User: A site that mixes nonpolar side chains with arginines and exposed backbone asks a binder to cover greasy surface while satisfying polar groups. How can a nanobody do that on the TnsA endonuclease N-terminal domain-containing protein from Rhodobacterales?

Target: MKDNLIYRGPEPSHATRVPARRSKGSLRGSMVAMLPGFGRPRIIHFESALEYAFLCLMLVREDVHYIREQPPAISYVGTDGRPARHVFDFLVTRTDGERVAVAIKPMQRALKLNFASELEAVSAAVSKSFADRVLLVTDQHIDRVAASEAARKLAWSRPSLVEVTA

Starting nanobody: QWQLVESGGGLVQAGGSLRLSCTASGFTLSTYAVGWYRQTAGNEREWVAFIGTNGNTFYADSVKGRFTISRDNAKNTVYLQMNSLKPEDTAVYYCAAFNGDDLRYSWGQGTPVTVSS

The predicted pose of the binder on its target:
């Protein structure tokens, strides 16, 4: 007997929290992505055009094994001496096993908030069981042409993950 | 192999000027974002200036109006022009380029700058 024909959509996002409501000037959305570490295609959320650009660049690489958006928060002591929590935008696992916790922020916002110094405090609290290193990526680190090309490549190669069998 | 080498540091009196250079070998610097950082003994490395892949420039408030970052693609070099130097600018200055292929910053070894009063 053939199995029942089942519509199977992509795996739901593994994000730790619900994406924030859209704010003025930011893009929010989701995409279906496939990586070697996914058992099947998975929904990944992004909360800005910059996060989308970064995702596209990561998804076309041959050395990325796994990505988790909005991984569990890190508790740390802020530069003001007070308890705080930080949620990285992505946790990227490379095919050699290295895990990189990535914070995405526009350069102007990072400078206004002195975010690099705050991220150093967060980095000091990051255990090796969470990530091997911390990385700040801004719009000034991203090649916009390369990101657009990656997005087009993904759109061309992005198959429907709906299995419809009669 | 990627290498960044800083040069142009030294001793200068307050109010003086220095031009630091960050020259790349093993890769073409023109397509990479580059930053200048500085560090005093016993303290964390402090960001100073940044030039993006699109040529936009950014500065820490403490140096805005006094320092200028620029790029010379023909020489595979990024410069930091430091004017109106103050004793608090005394530090070891480092350049760093973001290597997107490895998802990491590549750092130079630093060039010391001393500003005497």
């Amino acid at each position: 007997m053939k199995d029942n024909l089942i519509y199977r959509g992509p795996e739901p996002s593994h994000a730790t929290r619900v994406p924030a409501r859209r704010s003025k000037g930011s893009l929010r959305g989701s995409m279906v992505a496939m990586l070697p570490g996914f058992g099947r295609p998975r929904i990944i959320h992004f909360e800005s055009a910059l996060e989308y650009a970064f995702l596209c660049l990561m998804l076309v690489r041959e050395d990325v094994h796994y990505i988790r958006e909005q991984p569990p928060a890190i508790s740390y002591v802020g530069t003001d001496g007070r308890p705080a929590r930080h949620v990285f935008d992505f946790l990227v696992t490379r095919t050699d096993g290295e895990r990189v916790a990535v914070a995405i922020k526009p350069m102007q916002r990072a400078l206004k908030l002195n975010f690099a110094s705050e991220l150093e405090a967060v980095s000091a609290a990051v255990s090796k069981s969470f990530a091997d290193r911390v990385l700040l990526v801004t719009d000034q680190h991203i090649d916009r042409v390369a990101a657009s090309e990656a997005a087009r490549k993904l759109a061309w190669s992005r198959p429907s993950l709906v299995e419809v069998t009669a | 192999q990627w290498q960044l080498v800083e040069s142009g540091g030294g001793l200068v009196q307050a109010g003086g000027s220095l031009r630091l250079s960050c020259t790349a070998s093993g890769f073409t610097l023109s397509t990479y974002a580059v930053g200048w950082y500085r560090q005093t003994a016993g303290n964390e490395r402090e960001w100073v200036a940044f030039i993006g892949t699109n040529g936009n420039t950014f500065y820490a408030d403490s140096v805005k109006g006094r320092f200028t970052i620029s790029r010379d693609n023909a020489k595979n070099t990024v410069y930091l022009q430091m004017n109106s130097l103050k004793p608090e600018d005394t530090a070891v200055y480092y350049c760093a380029a973001f290597n997107g292929d490895d998802l990491r910053y590549s750092w130079g070894q630093g060039t010391p700058v001393t500003v005497s009063s």

Advisor: We can compare each variant with the current lead, initially your starting nanobody, numbering sequentially along each chain. All structures and binding effects here are computed, and would need confirming by experiment.

User: Binder Asn56 in CDR2 only grazes target Gln140. Is the Asn56→Ser variant predicted to bind less well than the current lead?

Advisor: No, comparable binding is predicted. Serine also just brushes Gln140, so there is probably little to lose. Asn56 stays.

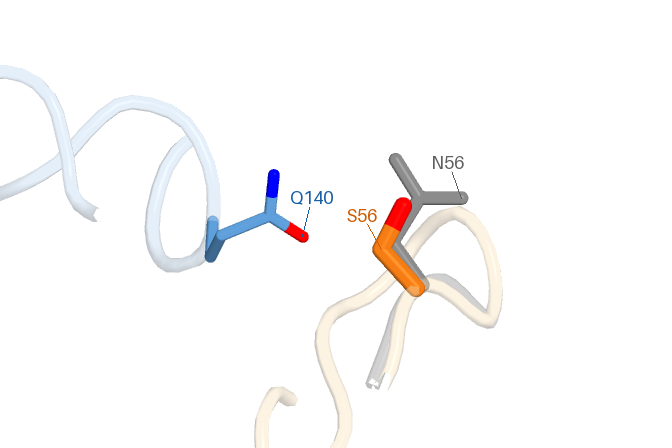
Asn56→Ser beside target Gln140, with the old side chain gray, the new one orange and the target blue. Only one of the repeated predictions is pictured each time, with dashes for its possible hydrogen bonds; the text counts only contacts that most of the models share.

User: Binder Leu103 in CDR3 rests against target Met58 and Arg61, and its backbone hydrogen-bonds to Arg133. Is predicted binding enhanced by Leu103→Ile?

Advisor: No, predicted binding is diminished, so leucine stays. The variant cannot be placed reliably, leaving its contacts unknown. Branching nearer the backbone may fit this spot poorly.

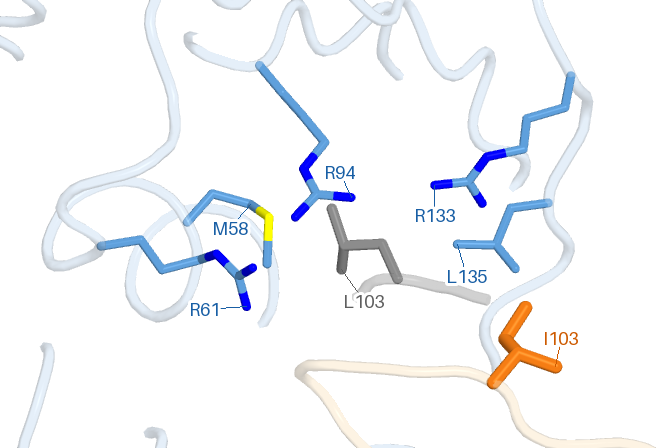
Leu103→Ile laid onto the current lead's pose, with target Met58, Arg61, Arg94, Arg133 and Leu135.

User: Binder Gly100 in CDR3 makes a backbone hydrogen bond to target Arg61. Is Gly100→Leu worth it?

Advisor: Probably, yes. A gain in binding is predicted, and this becomes the current lead. Leucine keeps the bond and reaches target Leu57 and Met58, likely covering nonpolar surface that glycine cannot.

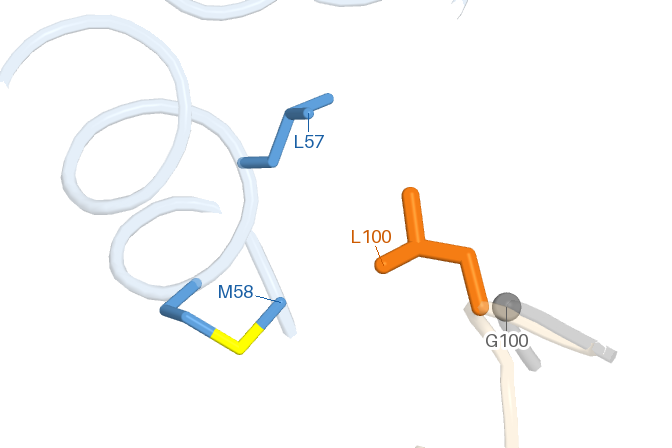
Gly100→Leu with target Leu57 and Met58.

User: Binder Thr53 in CDR2 pairs backbone to backbone with target Gln140, touches His141 and hydrogen-bonds to the Ile142 backbone. Is Thr53→Ile deleterious?

Advisor: No, it is predicted to be advantageous, and it joins the current lead. Isoleucine keeps the pairing and lies against target Ile142 and Asp143, while binder Asn56 gains a hydrogen bond to Gln140. A nonpolar side chain seems to suit this spot, even at the cost of threonine's bond to Ile142.

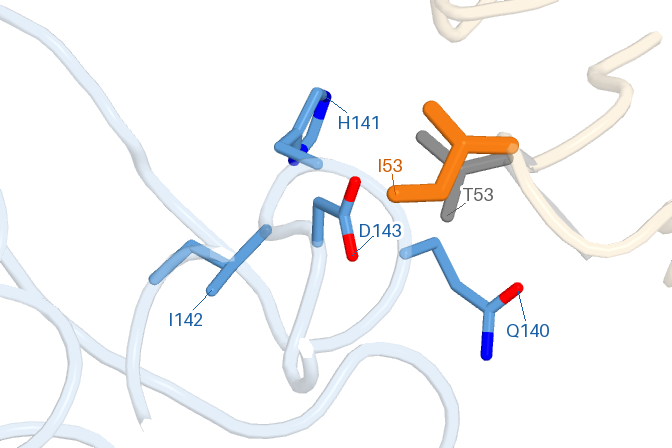
Thr53→Ile with target Gln140, His141, Ile142 and Asp143.

User: With that isoleucine against target Ile142 and Asp143, should I expect Ile53→Val to leave binding intact, or change it?

Advisor: Expect it to stay intact. Valine retains the backbone pairing but leans on target His141, and binder Tyr105 gains a hydrogen bond to the target's Leu136 backbone. Nonpolar character may matter more than the exact neighbors. Ile53 stays.

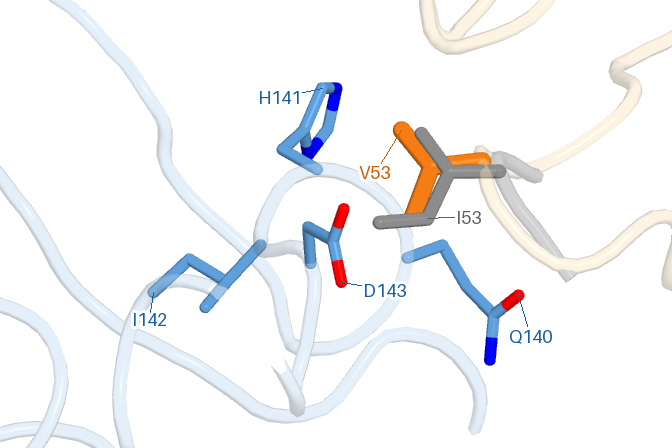
Ile53→Val with target Gln140, His141, Ile142 and Asp143.

User: Binder Phe50 in CDR2 contacts target Met107, Gln140 and His141. Is weaker binding predicted for Phe50→Arg?

Advisor: Yes, much weaker binding is predicted, so Phe50 remains. No dependable bound arrangement emerges. Plausibly, a flexible, charged side chain is costly to bury where the ring sits.

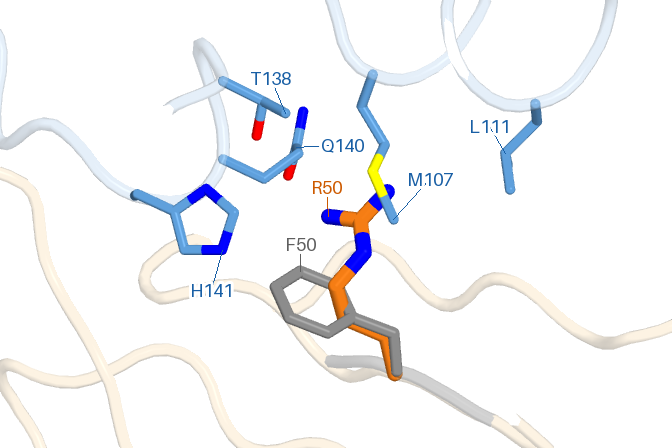
Phe50→Arg laid onto the current lead's pose, with target Met107, Leu111, Thr138, Gln140 and His141.

User: Binder Leu29 in CDR1 has no consistent contact with the target. Is predicted binding enhanced by Leu29→Ile?

Advisor: No, predicted binding is essentially unaltered, and Leu29 stays. Isoleucine makes no lasting contact either, which probably explains it. Elsewhere, binder Leu100 picks up target Phe54, Leu57 and Val137, while binder Asp102 loses its backbone bond to target Arg133.

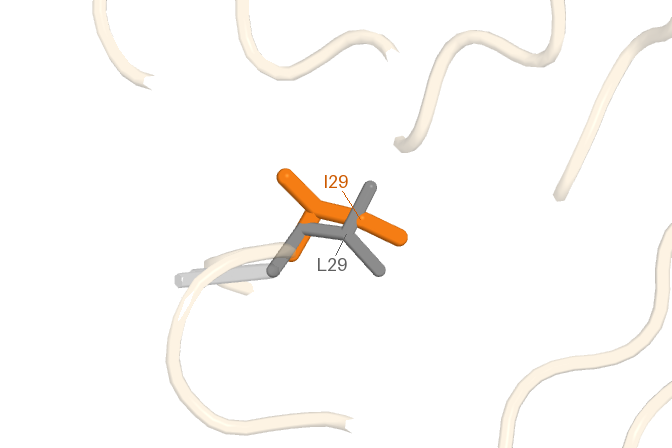
Leu29→Ile, with no target residue near enough to draw.

User: Binder Tyr105 in CDR3 hydrogen-bonds to target His141. I'm thinking about Tyr105→Arg. Worth it?

Advisor: Probably not; binding is predicted to fall sharply, so tyrosine stays. Arginine forms a salt bridge with target Glu120, but the His141 bond goes, as does binder Asp102's backbone bond to target Arg133. An ion pair apparently cannot replace a ring tipped with a hydroxyl.

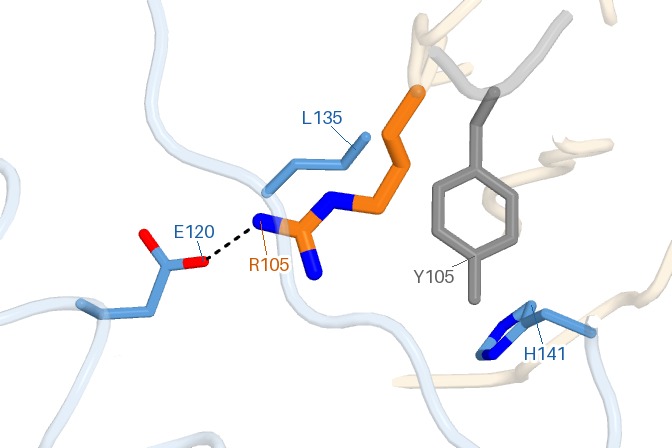
Tyr105→Arg with target Glu120, Leu135 and His141.

User: Binder Arg104 in CDR3 forms a salt bridge with target Glu98, but lies against Arg133 and near Arg94, both also positive. Is Arg104→Glu deleterious?

Advisor: No, it is predicted to be neutral, and Arg104 stays. Glutamate only skims target Arg133, while binder Asn56 settles against target Gln140. Relief from repulsion may offset the lost salt bridge and packing.

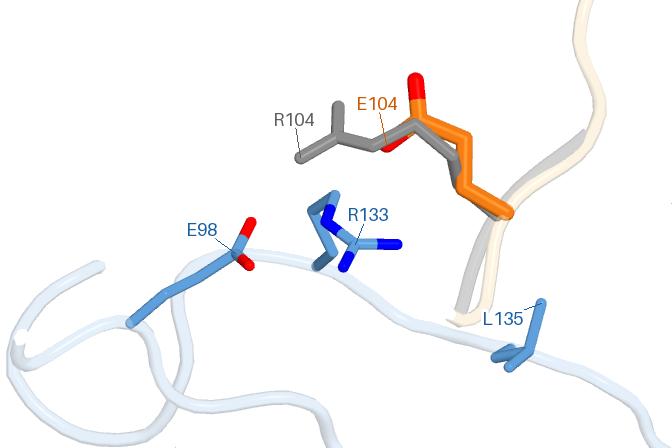
Arg104→Glu with target Glu98, Arg133 and Leu135.

User: Binder Phe58 in CDR2 lies across target Met107, Gln108, Leu111 and Gln140. Should I expect Phe58→Glu to leave binding intact, or change it?

Advisor: Expect a change, much for the worse. Glutamate hydrogen-bonds to Gln108 but gives up the ring's packing, and binder Asn56 loses its bond to Gln140. A carboxylate is probably a poor cover for methionine and leucine. Phe58 stays.

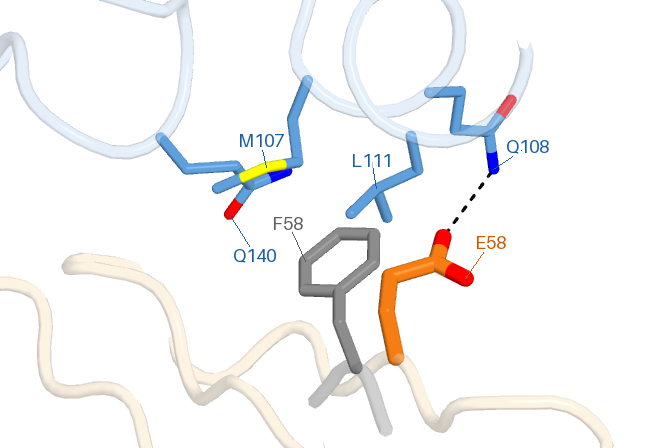
Phe58→Glu with target Met107, Gln108, Leu111 and Gln140.

User: Binder Asp101 in CDR3 hydrogen-bonds through its backbone to target Arg61. Is the Asp101→Ser variant expected to bind less well than the current lead?

Advisor: No, comparable binding is expected, and Asp101 remains. Serine's backbone bonds to target Arg61 and Arg94, suggesting that the main chain matters more here than the charge.

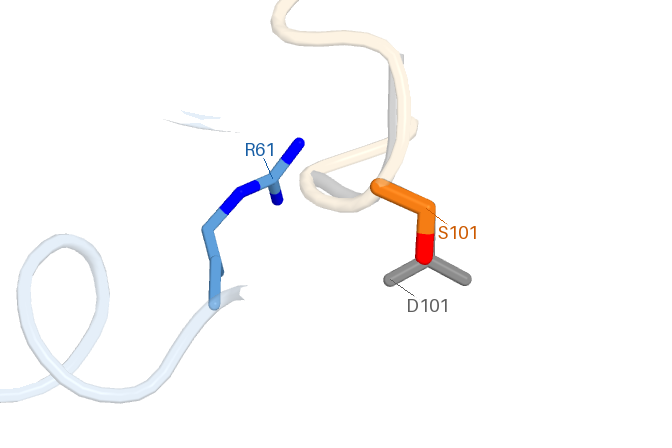
Asp101→Ser with target Arg61.

User: Back to binder Phe58, against target Met107, Gln108, Leu111 and Gln140. Is predicted binding enhanced by Phe58→Pro?

Advisor: No, predicted binding is diminished, so phenylalanine stays. Proline touches Met107 and Gln140, and binder Asn56's bond to Gln140 is lost. The smaller side chain likely covers too little, although binder Trp47 now reaches Met107, and binder Glu44 and Asn54 gain hydrogen bonds to target Ser117 and the Ile142 backbone, respectively.

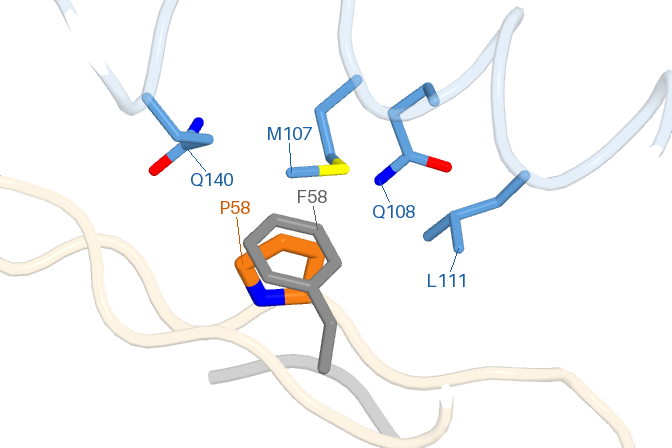
Phe58→Pro with target Met107, Gln108, Leu111 and Gln140.

User: Binder Gly52 in CDR2 makes only glancing contact with target Gln140. Is Gly52→His worth it?

Advisor: Probably not; binding is predicted to fall steeply, so glycine stays. Histidine presses on Gln140 and bonds to its backbone, but binder Ile53 loses both its Gln140 pairing and its contact with target Ile142. Binder Ala33 also leaves target His141. The added bulk seems to push its neighbors off the target.

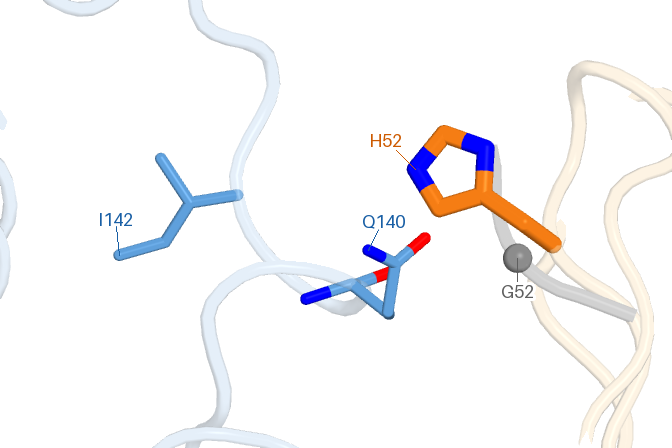
Gly52→His with target Gln140 and Ile142.

User: Binder Phe98 in CDR3 sits against target Leu135, Val137 and His141. Is Phe98→Leu deleterious?

Advisor: No, it is predicted to be advantageous, and it joins the current lead. Leucine touches the same residues. Binder Tyr105 switches its hydrogen bond from target His141 to the Leu136 backbone, while binder Leu100 and Asp102 lose target Met58 and Arg133, respectively. A smaller side chain may fit more easily, but the contacts do not clearly explain the gain.

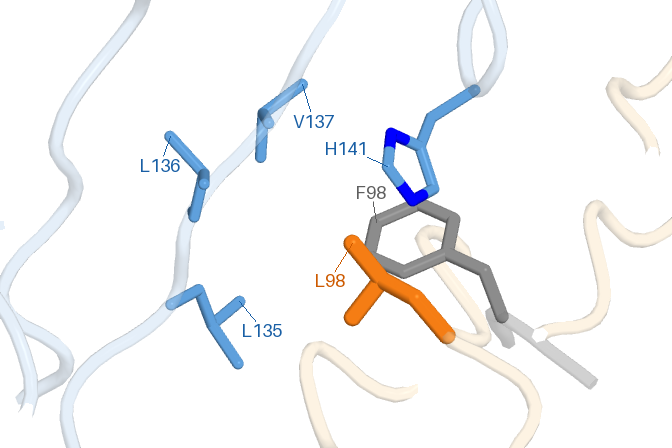
Phe98→Leu with target Leu135, Leu136, Val137 and His141.

User: Binder Tyr105 now rests on target Leu135 and bonds to the Leu136 backbone. Should I expect Tyr105→Leu to leave binding intact, or change it?

Advisor: Expect a change for the worse, so tyrosine stays. Leucine hardly reaches Leu135 and its side chain cannot hydrogen-bond, while binder Leu103 loses contact with target Arg94. As with arginine, tyrosine's combination of shape and hydroxyl seems to be missed.

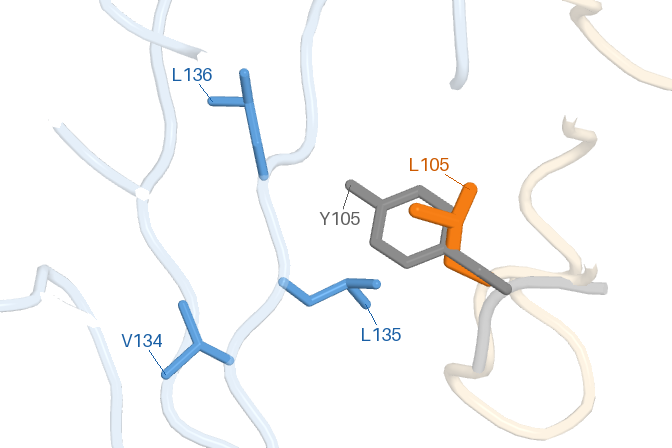
Tyr105→Leu with target Val134, Leu135 and Leu136.

User: In the current lead, binder Phe58 covers target Met107, Leu111 and Gln140. Is weaker binding predicted for Phe58→Ile?

Advisor: Yes, far weaker binding is predicted, and Phe58 remains. Isoleucine touches the same residues, though binder Asn56 again loses its Gln140 bond. The flat ring probably matters beyond being nonpolar. The contacts leave it unclear why isoleucine costs more than proline.

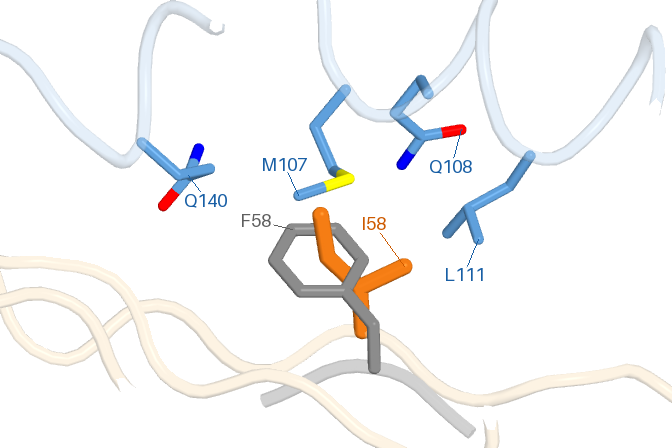
Phe58→Ile with target Met107, Gln108, Leu111 and Gln140.

User: Binder Asp102 in CDR3 holds target Arg94 through a salt bridge and a backbone hydrogen bond. Is predicted binding enhanced by Asp102→Glu?

Advisor: No, predicted binding is essentially unaltered, so Asp102 stays. Glutamate keeps both interactions and adds a backbone bond to target Arg133. Either acid appears able to serve Arg94.

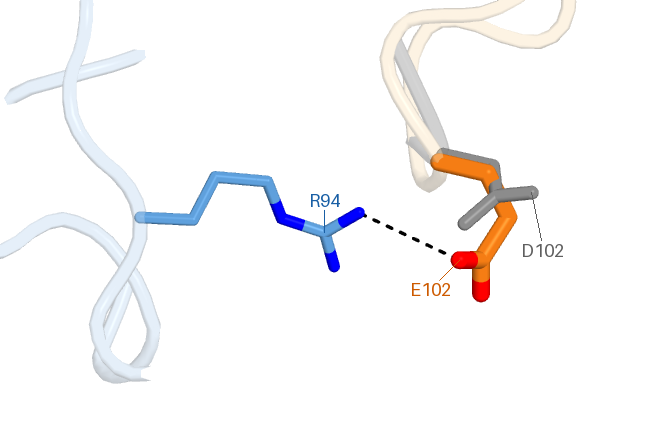
Asp102→Glu with target Arg94.

User: Which design comes out best overall?

Advisor: The one carrying Thr53→Ile/Phe98→Leu/Gly100→Leu. It is predicted to bind far better than the start, and its interface is modelled with confidence.

Its sequence: QWQLVESGGGLVQAGGSLRLSCTASGFTLSTYAVGWYRQTAGNEREWVAFIGINGNTFYADSVKGRFTISRDNAKNTVYLQMNSLKPEDTAVYYCAALNLDDLRYSWGQGTPVTVSS

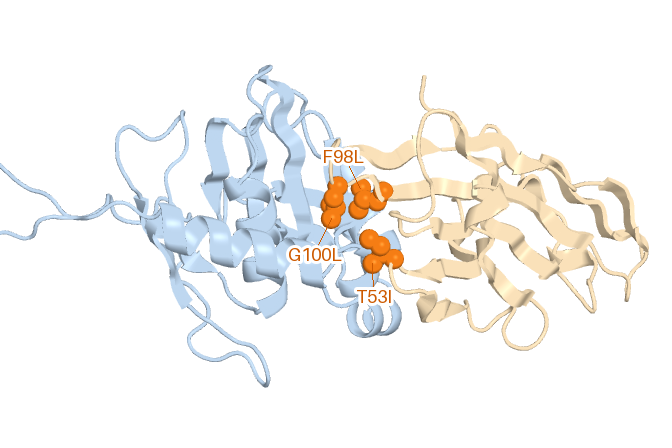
The whole complex, with the target pale blue, the binder pale orange and the Thr53→Ile/Phe98→Leu/Gly100→Leu side chains as orange spheres.

User: What does this target want from a binder?

Advisor: In CDR2, the predictions favor phenylalanines at binder positions 50 and 58, over target Met107 and Gln140. They also favor glycine at 52 and isoleucine or valine at 53, where the backbone pairs with Gln140.

In CDR3, they favor leucines at binder positions 98, 100 and 103, which together cover target Met58, Leu135 and Val137, and tyrosine at 105 to reach the target's Leu136 backbone. The binder's main chain from 100 to 102 engages target Arg61 and Arg94, and either acid suits 102. Binder positions 29, 56, 101 and 104 tolerate the substitutions tried.

The predictions argue against bulk at 52, isoleucine at 103, and replacing the rings at 50, 58 or 105 with charged side chains, even when a new polar contact forms. Aliphatic substitutes fall short at 58 and 105 as well.